The target is the DUF4254 domain-containing protein from Nocardia cyriacigeorgica.

Target sequence: MPRKELLLAACRGLPVGDHPILDAAGELAAIHQAREQTPAAGSAALDRHRSHLRVAIDLWVAVSARPGPGGMHGVGRLVDDIAALTVEAHITLAQAPDALVYDATVRLTELGDMYQDLADQLASTTTPAIFR

Starting minibinder: MYKLELEIFREVRKQLLDFLKKAYAAKSEKEAQEELDKFFNDAMKYVKKEVKADKSLTKKEKEKVKKKFTGAIKTLWIFHAPESAKKKMLQ

Predicted structure:
């Protein structure tokens, strides 16, 4: 799994290299930006695309990362939540009330740490046979 | 404790926005990185000063506030780091 710093940069739309999780994170962030401009009644197709991207992330984890017994769940949802908060923090940085920007920044930090904990668990429990 | 956090964040956000103007105007990635590193150091010094001066928080609460701001300032730094620094973090 890519590091949280790469994931955050991908959500900002920055070039971070090729990886399925980073590609999905960038697309999720783009969808969250589009949702800000879309009436609630028109959001269904965007939300379906988000669901497909979450599933794609979870599939990569299950098949390619090969977590230990019991698997690793919820990575797609976590990446989607990080992408949403990245968009919110970016939109609000210059103009929203301090409480909104602070709370979003703190929550984004917490989610990034949760993601990194999962990435660290995967590195400690899975020998990277692909890299050898 | 949250009231202190918001007062501190108001200044941290102001410092970030000021340094972003300098970083985006910089003529090299090295110069932009130096301005953002200065933001990190100055913001952390400000947090430590304001937390130490506060008389309403316990020692445990002060440590919690400092840890919270360390994380938040690092997150803001990651968001605005130049491309070369992000590539190094990819390593």
């Amino acid at each position: 799994m890519p590091r949280k710093e790469l994931l955050l940069a991908a959500c900002r739309g920055l070039p971070v290299g090729d990886h399925p999780i980073l590609d999905a994170a960038g697309e999720l962030a783009a969808i969250h930006q589009a949702r800000e401009q879309t009436p609630a009644a028109g959001s269904a197709a965007l939300d379906r695309h988000r669901s497909h991207l979450r599933v794609a992330i979870d599939l990569w984890v299950a098949v390619s990362a090969r977590p230990g017994p019991g698997g690793m769940h919820g990575v797609g949802r976590l990446v989607d939540d990080i992408a949403a908060l990245t968009v919110e923090a970016h939109i609000t940085l210059a103009q929203a009330p301090d409480a909104l920007v602070y709370d979003a920044t703190v929550r984004l930090t917490e989610l990034g740490d949760m993601y990194q904990d999962l990435a660290d668990q995967l590195a400690s429990t899975t020998t990277p046979a692909i890299f050898r | 404790m949250y009231k202190l956090e918001l007062e501190i964040f108001r200044e941290v956000r102001k410092q970030l926005l000021d340094f972003l103007k300098k970083a985006y105007a910089a003529k090299s990635e090295k110069e932009a990185q130096e301005e953002l590193d200065k933001f990190f150091n100055d913001a952390m010094k400000y947090v430590k000063k304001e937390v130490k001066a506060d008389k309403s928080l316990t020692k445990k609460e002060k440590e919690k506030v400092k840890k919270k701001f360390t994380g938040a300032i690092k997150t803001l730094w990651i968001f605005h780091a130049p491309e070369s620094a992000k590539k190094k973090m990819l390593q």

All structures and binding outcomes here are computed predictions, not measurements.

## Design 1

The binder takes R13→L + A72→F. Its R13 hydrogen-bonds to the backbone of target T92, L93 and A96, forms a salt bridge with D98 and touches V101; its A72 grazes target T105 and T109. Predicted binding is far worse than for the start, with no reliable pose. Leucine cannot make arginine's polar contacts, though the bulky phenylalanine may also be responsible.

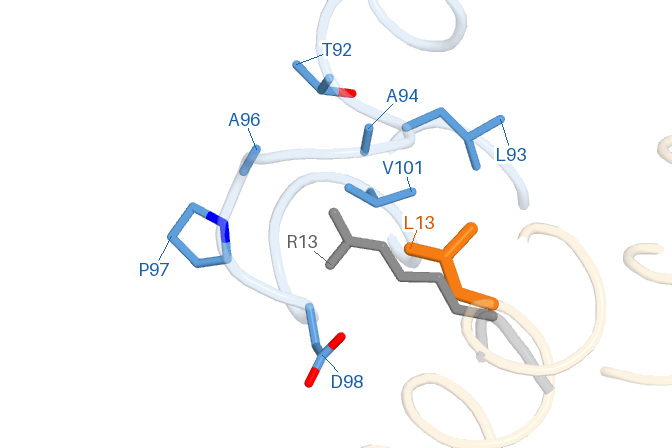
R13→L overlaid on the earlier pose, with the old side chain gray, the new one orange and target residues, including L93, A96 and D98, blue. In every panel, a dashed line is a polar contact in that particular model; the discussion ignores those that don't recur across predictions.

## Design 2

Y2→W + E5→A changes two binder residues that rest against target Y102 and hydrogen-bond to target D103 and Y102, respectively. The design is predicted to bind far worse. No convincing complex forms, possibly because both hydrogen-bonding groups are removed.

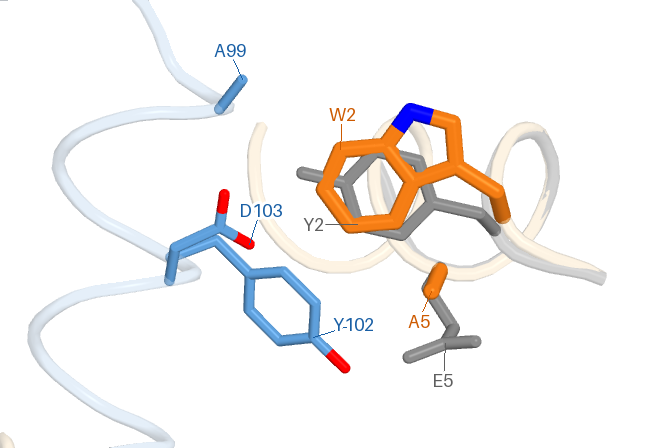
Y2→W + E5→A overlaid on the earlier pose, beside target Y102 and D103.

## Design 3

In R10→K + K86→V, the outgoing arginine forms a salt bridge with target D98, and the outgoing lysine touches target L14. This pair is predicted to bind better and becomes the running best. Both new residues keep their partners, though the salt bridge goes. Binder I78 and A81 gain backbone hydrogen bonds to target R12, and binder H80 meets target L93. This stretch may sit more snugly, but neither substitution can be credited alone.

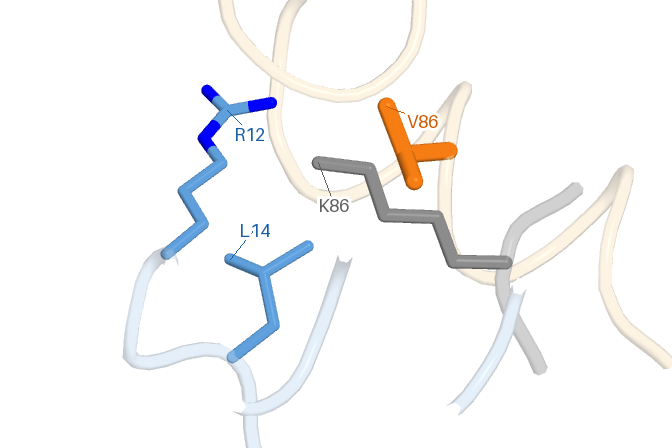
K86→V near target R12 and L14, with the old binder overlaid on the new pose.

## Design 4

E5→Y + F69→K replaces two binder residues lying against target Y102, the glutamate also hydrogen-bonding to it. Modelled binding is far worse, and the binder cannot be placed reliably. Extra bulk or a positive charge beside that ring may be the cause.

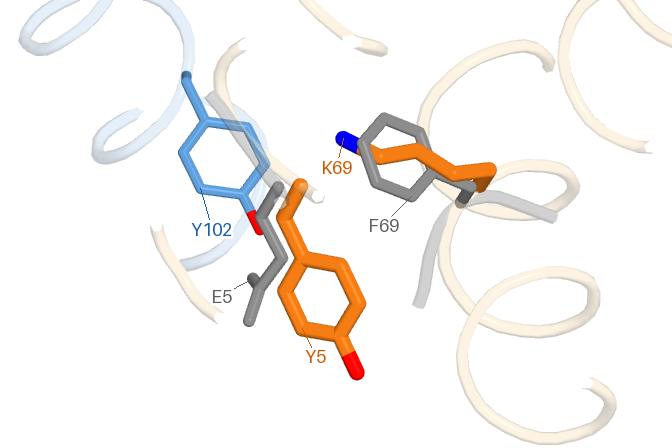
E5→Y + F69→K around target Y102.

## Design 5

F79→V shrinks a residue in the binder's third helix that touches target L8, R12, T86 and L108 and makes a backbone hydrogen bond to R12. Predicted binding is better, so the substitution is carried forward. V79 keeps that bond and the T86 contact, and adds both packing and a backbone hydrogen bond with target H90. Binder H80 also reaches target A89. A few contacts disappear elsewhere, but the smaller side chain probably lets this helix end settle closer.

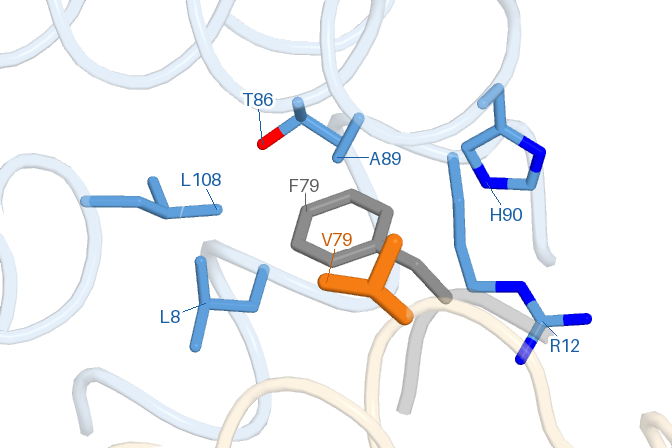
F79→V among target L8, R12, T86, H90 and L108.

## Design 6

E5→I + F9→H alters the binder's first helix, where E5 hydrogen-bonds to target Y102 and F9 lies against target V101 and Y102. The result is predicted to bind far worse. I5 finds no lasting partner, H9 hydrogen-bonds to Y102 but trades V101 for target V106, and binder Y2 loses its contacts. The arrangement around Y102 appears disrupted.

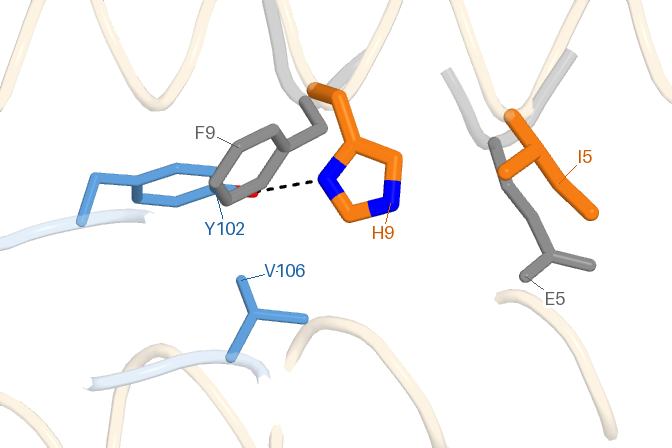
E5→I + F9→H near target Y102 and V106, with the old binder overlaid on the new pose.

## Design 7

F9→G removes the binder ring that covers target V101 and Y102. On its own, it makes predicted binding far worse and leaves no dependable pose. Lost hydrophobic packing is the likely reason, and glycine may also loosen the helix.

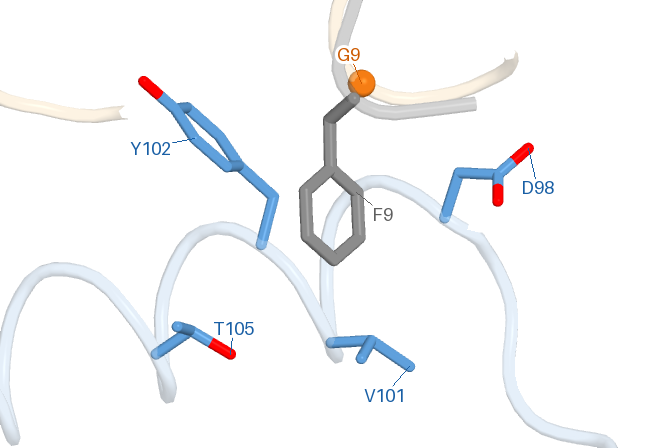
F9→G overlaid on the earlier pose, beside target V101 and Y102.

## Design 8

F69→W + E83→R changes binder residues touching target Y102 and L14, respectively. This design is expected to bind worse. Both contacts survive and R83 adds a hydrogen bond to the backbone of target G13, while binder Y2 stops packing against target D103. These small changes do not clearly explain the decline.

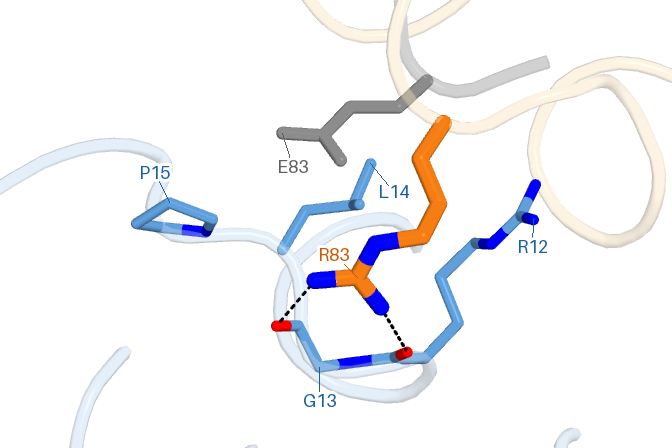
E83→R beside target G13 and L14.

## Design 9

F9→E + F69→V exchanges two binder rings that contact target Y102, with F9 also touching target V101. Binding is predicted to be far worse. The pose shifts: E9 keeps only Y102, V69 scarcely reaches it, and binder Y2 loses its contacts. A carboxylate and a short branched side chain probably cannot replace the aromatic surface.

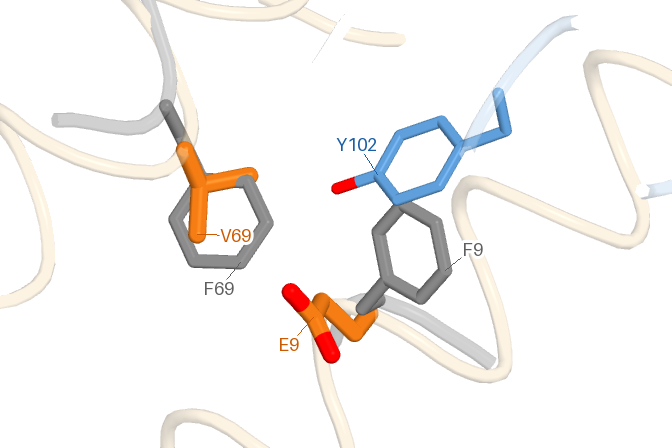
F9→E + F69→V at target Y102, with the old binder overlaid on the new pose.

## Design 10

Before L6→I + H80→Q, binder L6 rests on target A99 and Y102, and binder H80 on target A89 and L93. The pair is predicted to bind worse. I6 keeps both partners, while Q80 swaps its packing for a hydrogen bond to the A89 backbone. Binder L16 and L17 also leave L93, so uncovering that leucine may outweigh the gains.

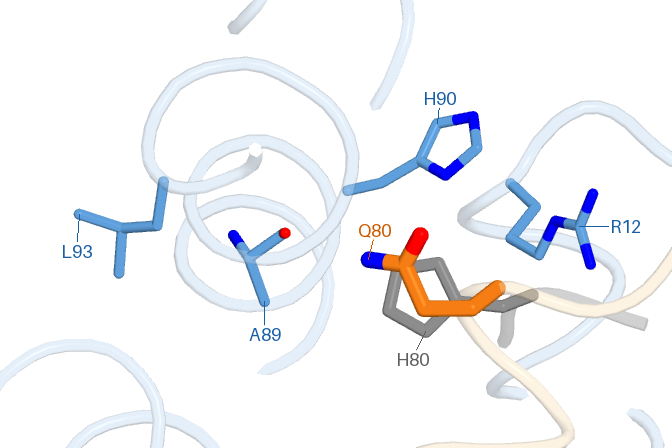
H80→Q near target A89, H90 and L93.

## Design 11

F9→W + E83→M enlarges the binder ring on target V101 and Y102 and replaces the glutamate on target L14. Predicted binding is essentially unchanged, and neither substitution is kept. Those contacts persist, and W9 adds a hydrogen bond to the backbone of target D98. The site seems to tolerate a larger aromatic ring.

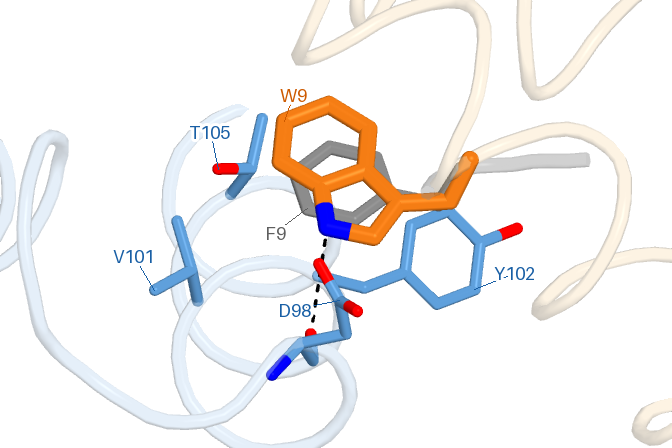
F9→W beside target D98, V101 and Y102.

## Design 12

E5→D + K68→R preserves both charges. Binder E5 hydrogen-bonds to target Y102, and binder K68 touches target V106. The design is predicted to bind about as well as the running best, which stays. D5 retains the bond, and R68 leaves V106 to make its own with Y102. Keeping a carboxylate at binder position 5 may be why this pair is tolerated.

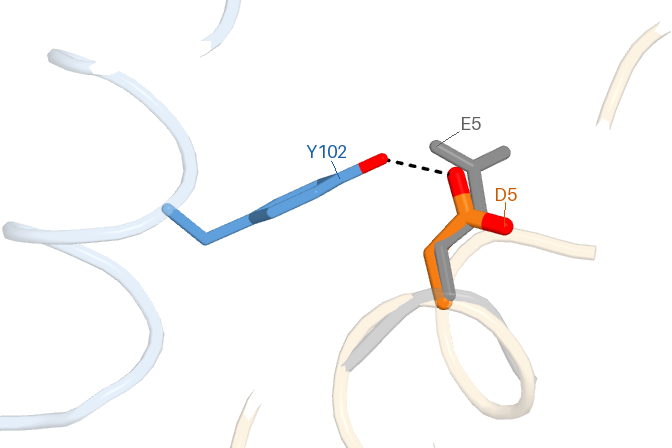
E5→D beside target Y102.

## Design 13

Next is I78→P + L90→Y. Binder I78 touches target E5 and L8 and makes a backbone hydrogen bond to target R12; binder L90 touches target E5 and L6. Predicted binding worsens. P78 keeps only L8, Y90 lies against target L6 and V16, and binder V79 loses its packing with target H90. Proline may distort the backbone that engages R12, though its effect is not isolated.

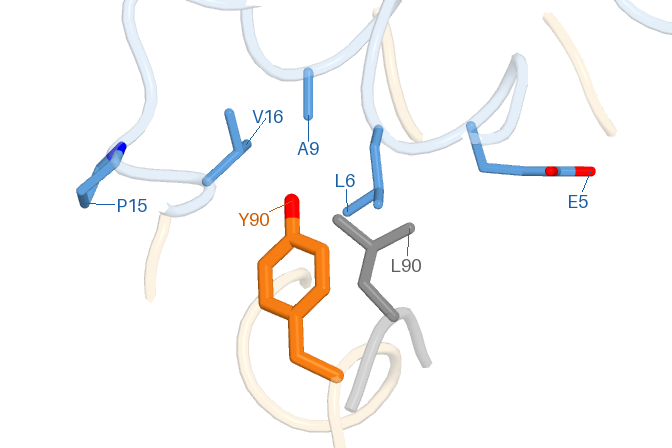
L90→Y near target E5, L6 and V16.

## Design 14

L20→I + W77→L changes binder residues that only brush target L93 and R12, respectively. The design is predicted to bind better and takes over as the running best. Both new side chains remain marginal contacts. Elsewhere, binder I78 gains target A9, binder E83 gains target P15, and binder M89 makes a backbone hydrogen bond to target R3, while binder V86 leaves target L14. The benefit may be indirect, through repacking of the binder's helices.

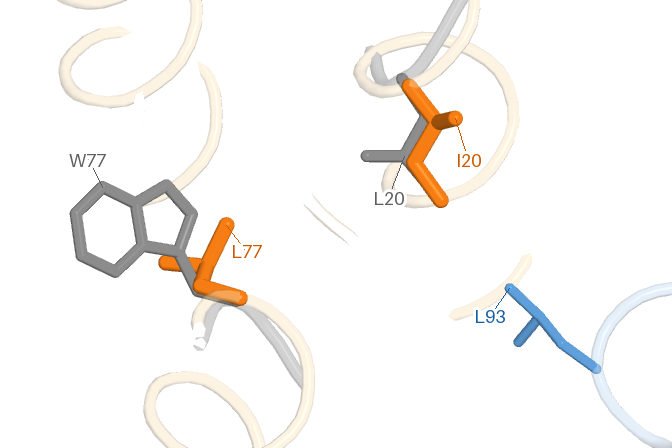
L20→I + W77→L with target L93.

## Design 15

With R13→D + A81→W, the outgoing arginine bonds to target D98 and the backbone of L93 and A96, and the outgoing alanine makes a backbone hydrogen bond to target R12. Computed binding is far worse. The binder adopts a different pose, with D13 hydrogen-bonding to target H52 and W81 grazing target V55. Aspartate would plausibly repel D98 at the original site, and tryptophan may add crowding.

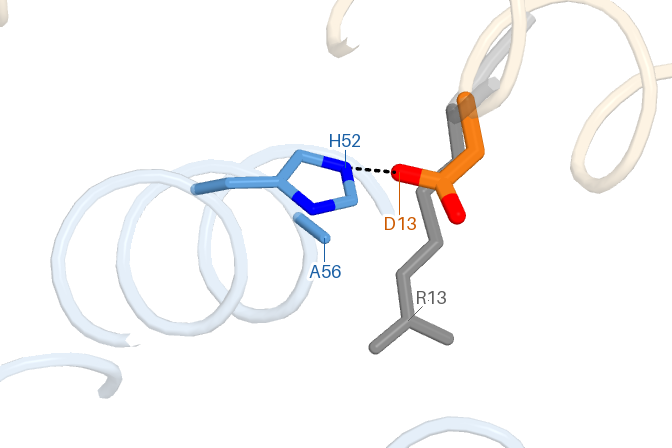
R13→D near target H52 and A56, with the old binder overlaid on the new pose.

## Design 16

L90→V shortens a binder residue that touches target E5 and A9 and makes a backbone hydrogen bond to target R3. Predicted binding stays about level, and leucine is retained. V90 keeps only A9, and binder M89 also loses its bond to R3, suggesting that these terminal contacts contribute little.

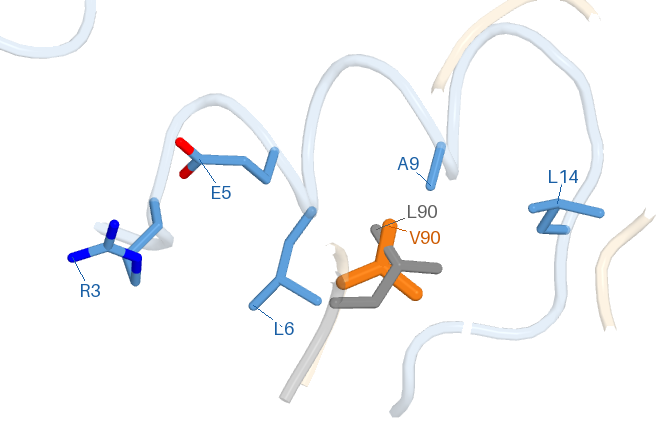
L90→V near target R3, E5 and A9.

## Design 17

F69→S + A81→I replaces a binder ring on target Y102 and the alanine whose backbone bonds to target R12. This design is predicted to bind worse. I81 preserves the bond, but S69 has no stable partner. Lost aromatic packing is a likely cause, although isoleucine's bulk could contribute.

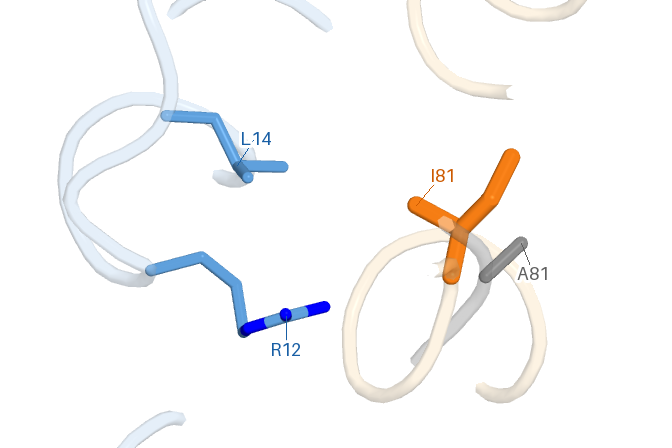
A81→I beside target R12 and L14.

## Final design

Design 14 is the overall best, carrying R10→K + L20→I + W77→L + F79→V + K86→V. It is predicted to bind far better than the start, with a confidently modelled interface.

Final sequence: MYKLELEIFKEVRKQLLDFIKKAYAAKSEKEAQEELDKFFNDAMKYVKKEVKADKSLTKKEKEKVKKKFTGAIKTLLIVHAPESAVKKMLQ

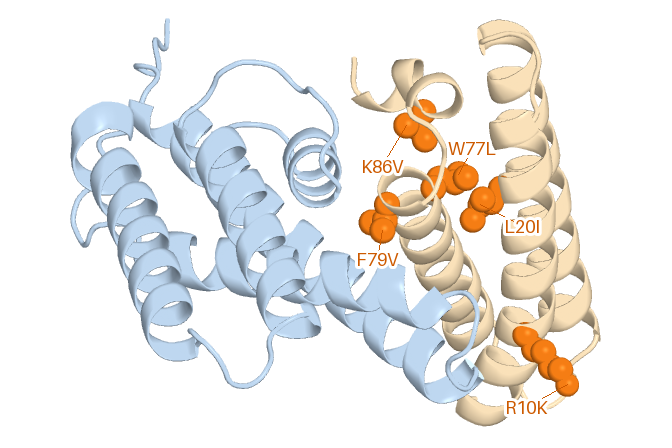
The final complex, with the target pale blue, the binder pale orange and side chains that differ from the start as orange spheres.

## What this target wants

The predictions favor aromatic and hydrogen-bonding side chains around target Y102. Binder position 9 has the clearest case: phenylalanine or tryptophan fits, while glycine alone makes predicted binding far worse. Paired substitutions also support keeping binder Y2, F69 and a carboxylate at position 5.

Binder R13 appears to anchor the first helix to target D98 and the nearby backbone, while binder L16, L17 and H80 cover target L93. At binder position 79, valine is favored over phenylalanine, within a stretch where I78, V79 and A81 make backbone hydrogen bonds to target R12. The binder pairs K10 with V86 and I20 with L77 are also favored, and position 90 accepts leucine or valine.

The predictions argue against small or polar replacements for binder F9 and F69, leucine or aspartate at 13, proline at 78 and glutamine at 80, though most of this evidence comes from pairs. An added hydrogen bond does not by itself mean better predicted binding, especially when packing is lost.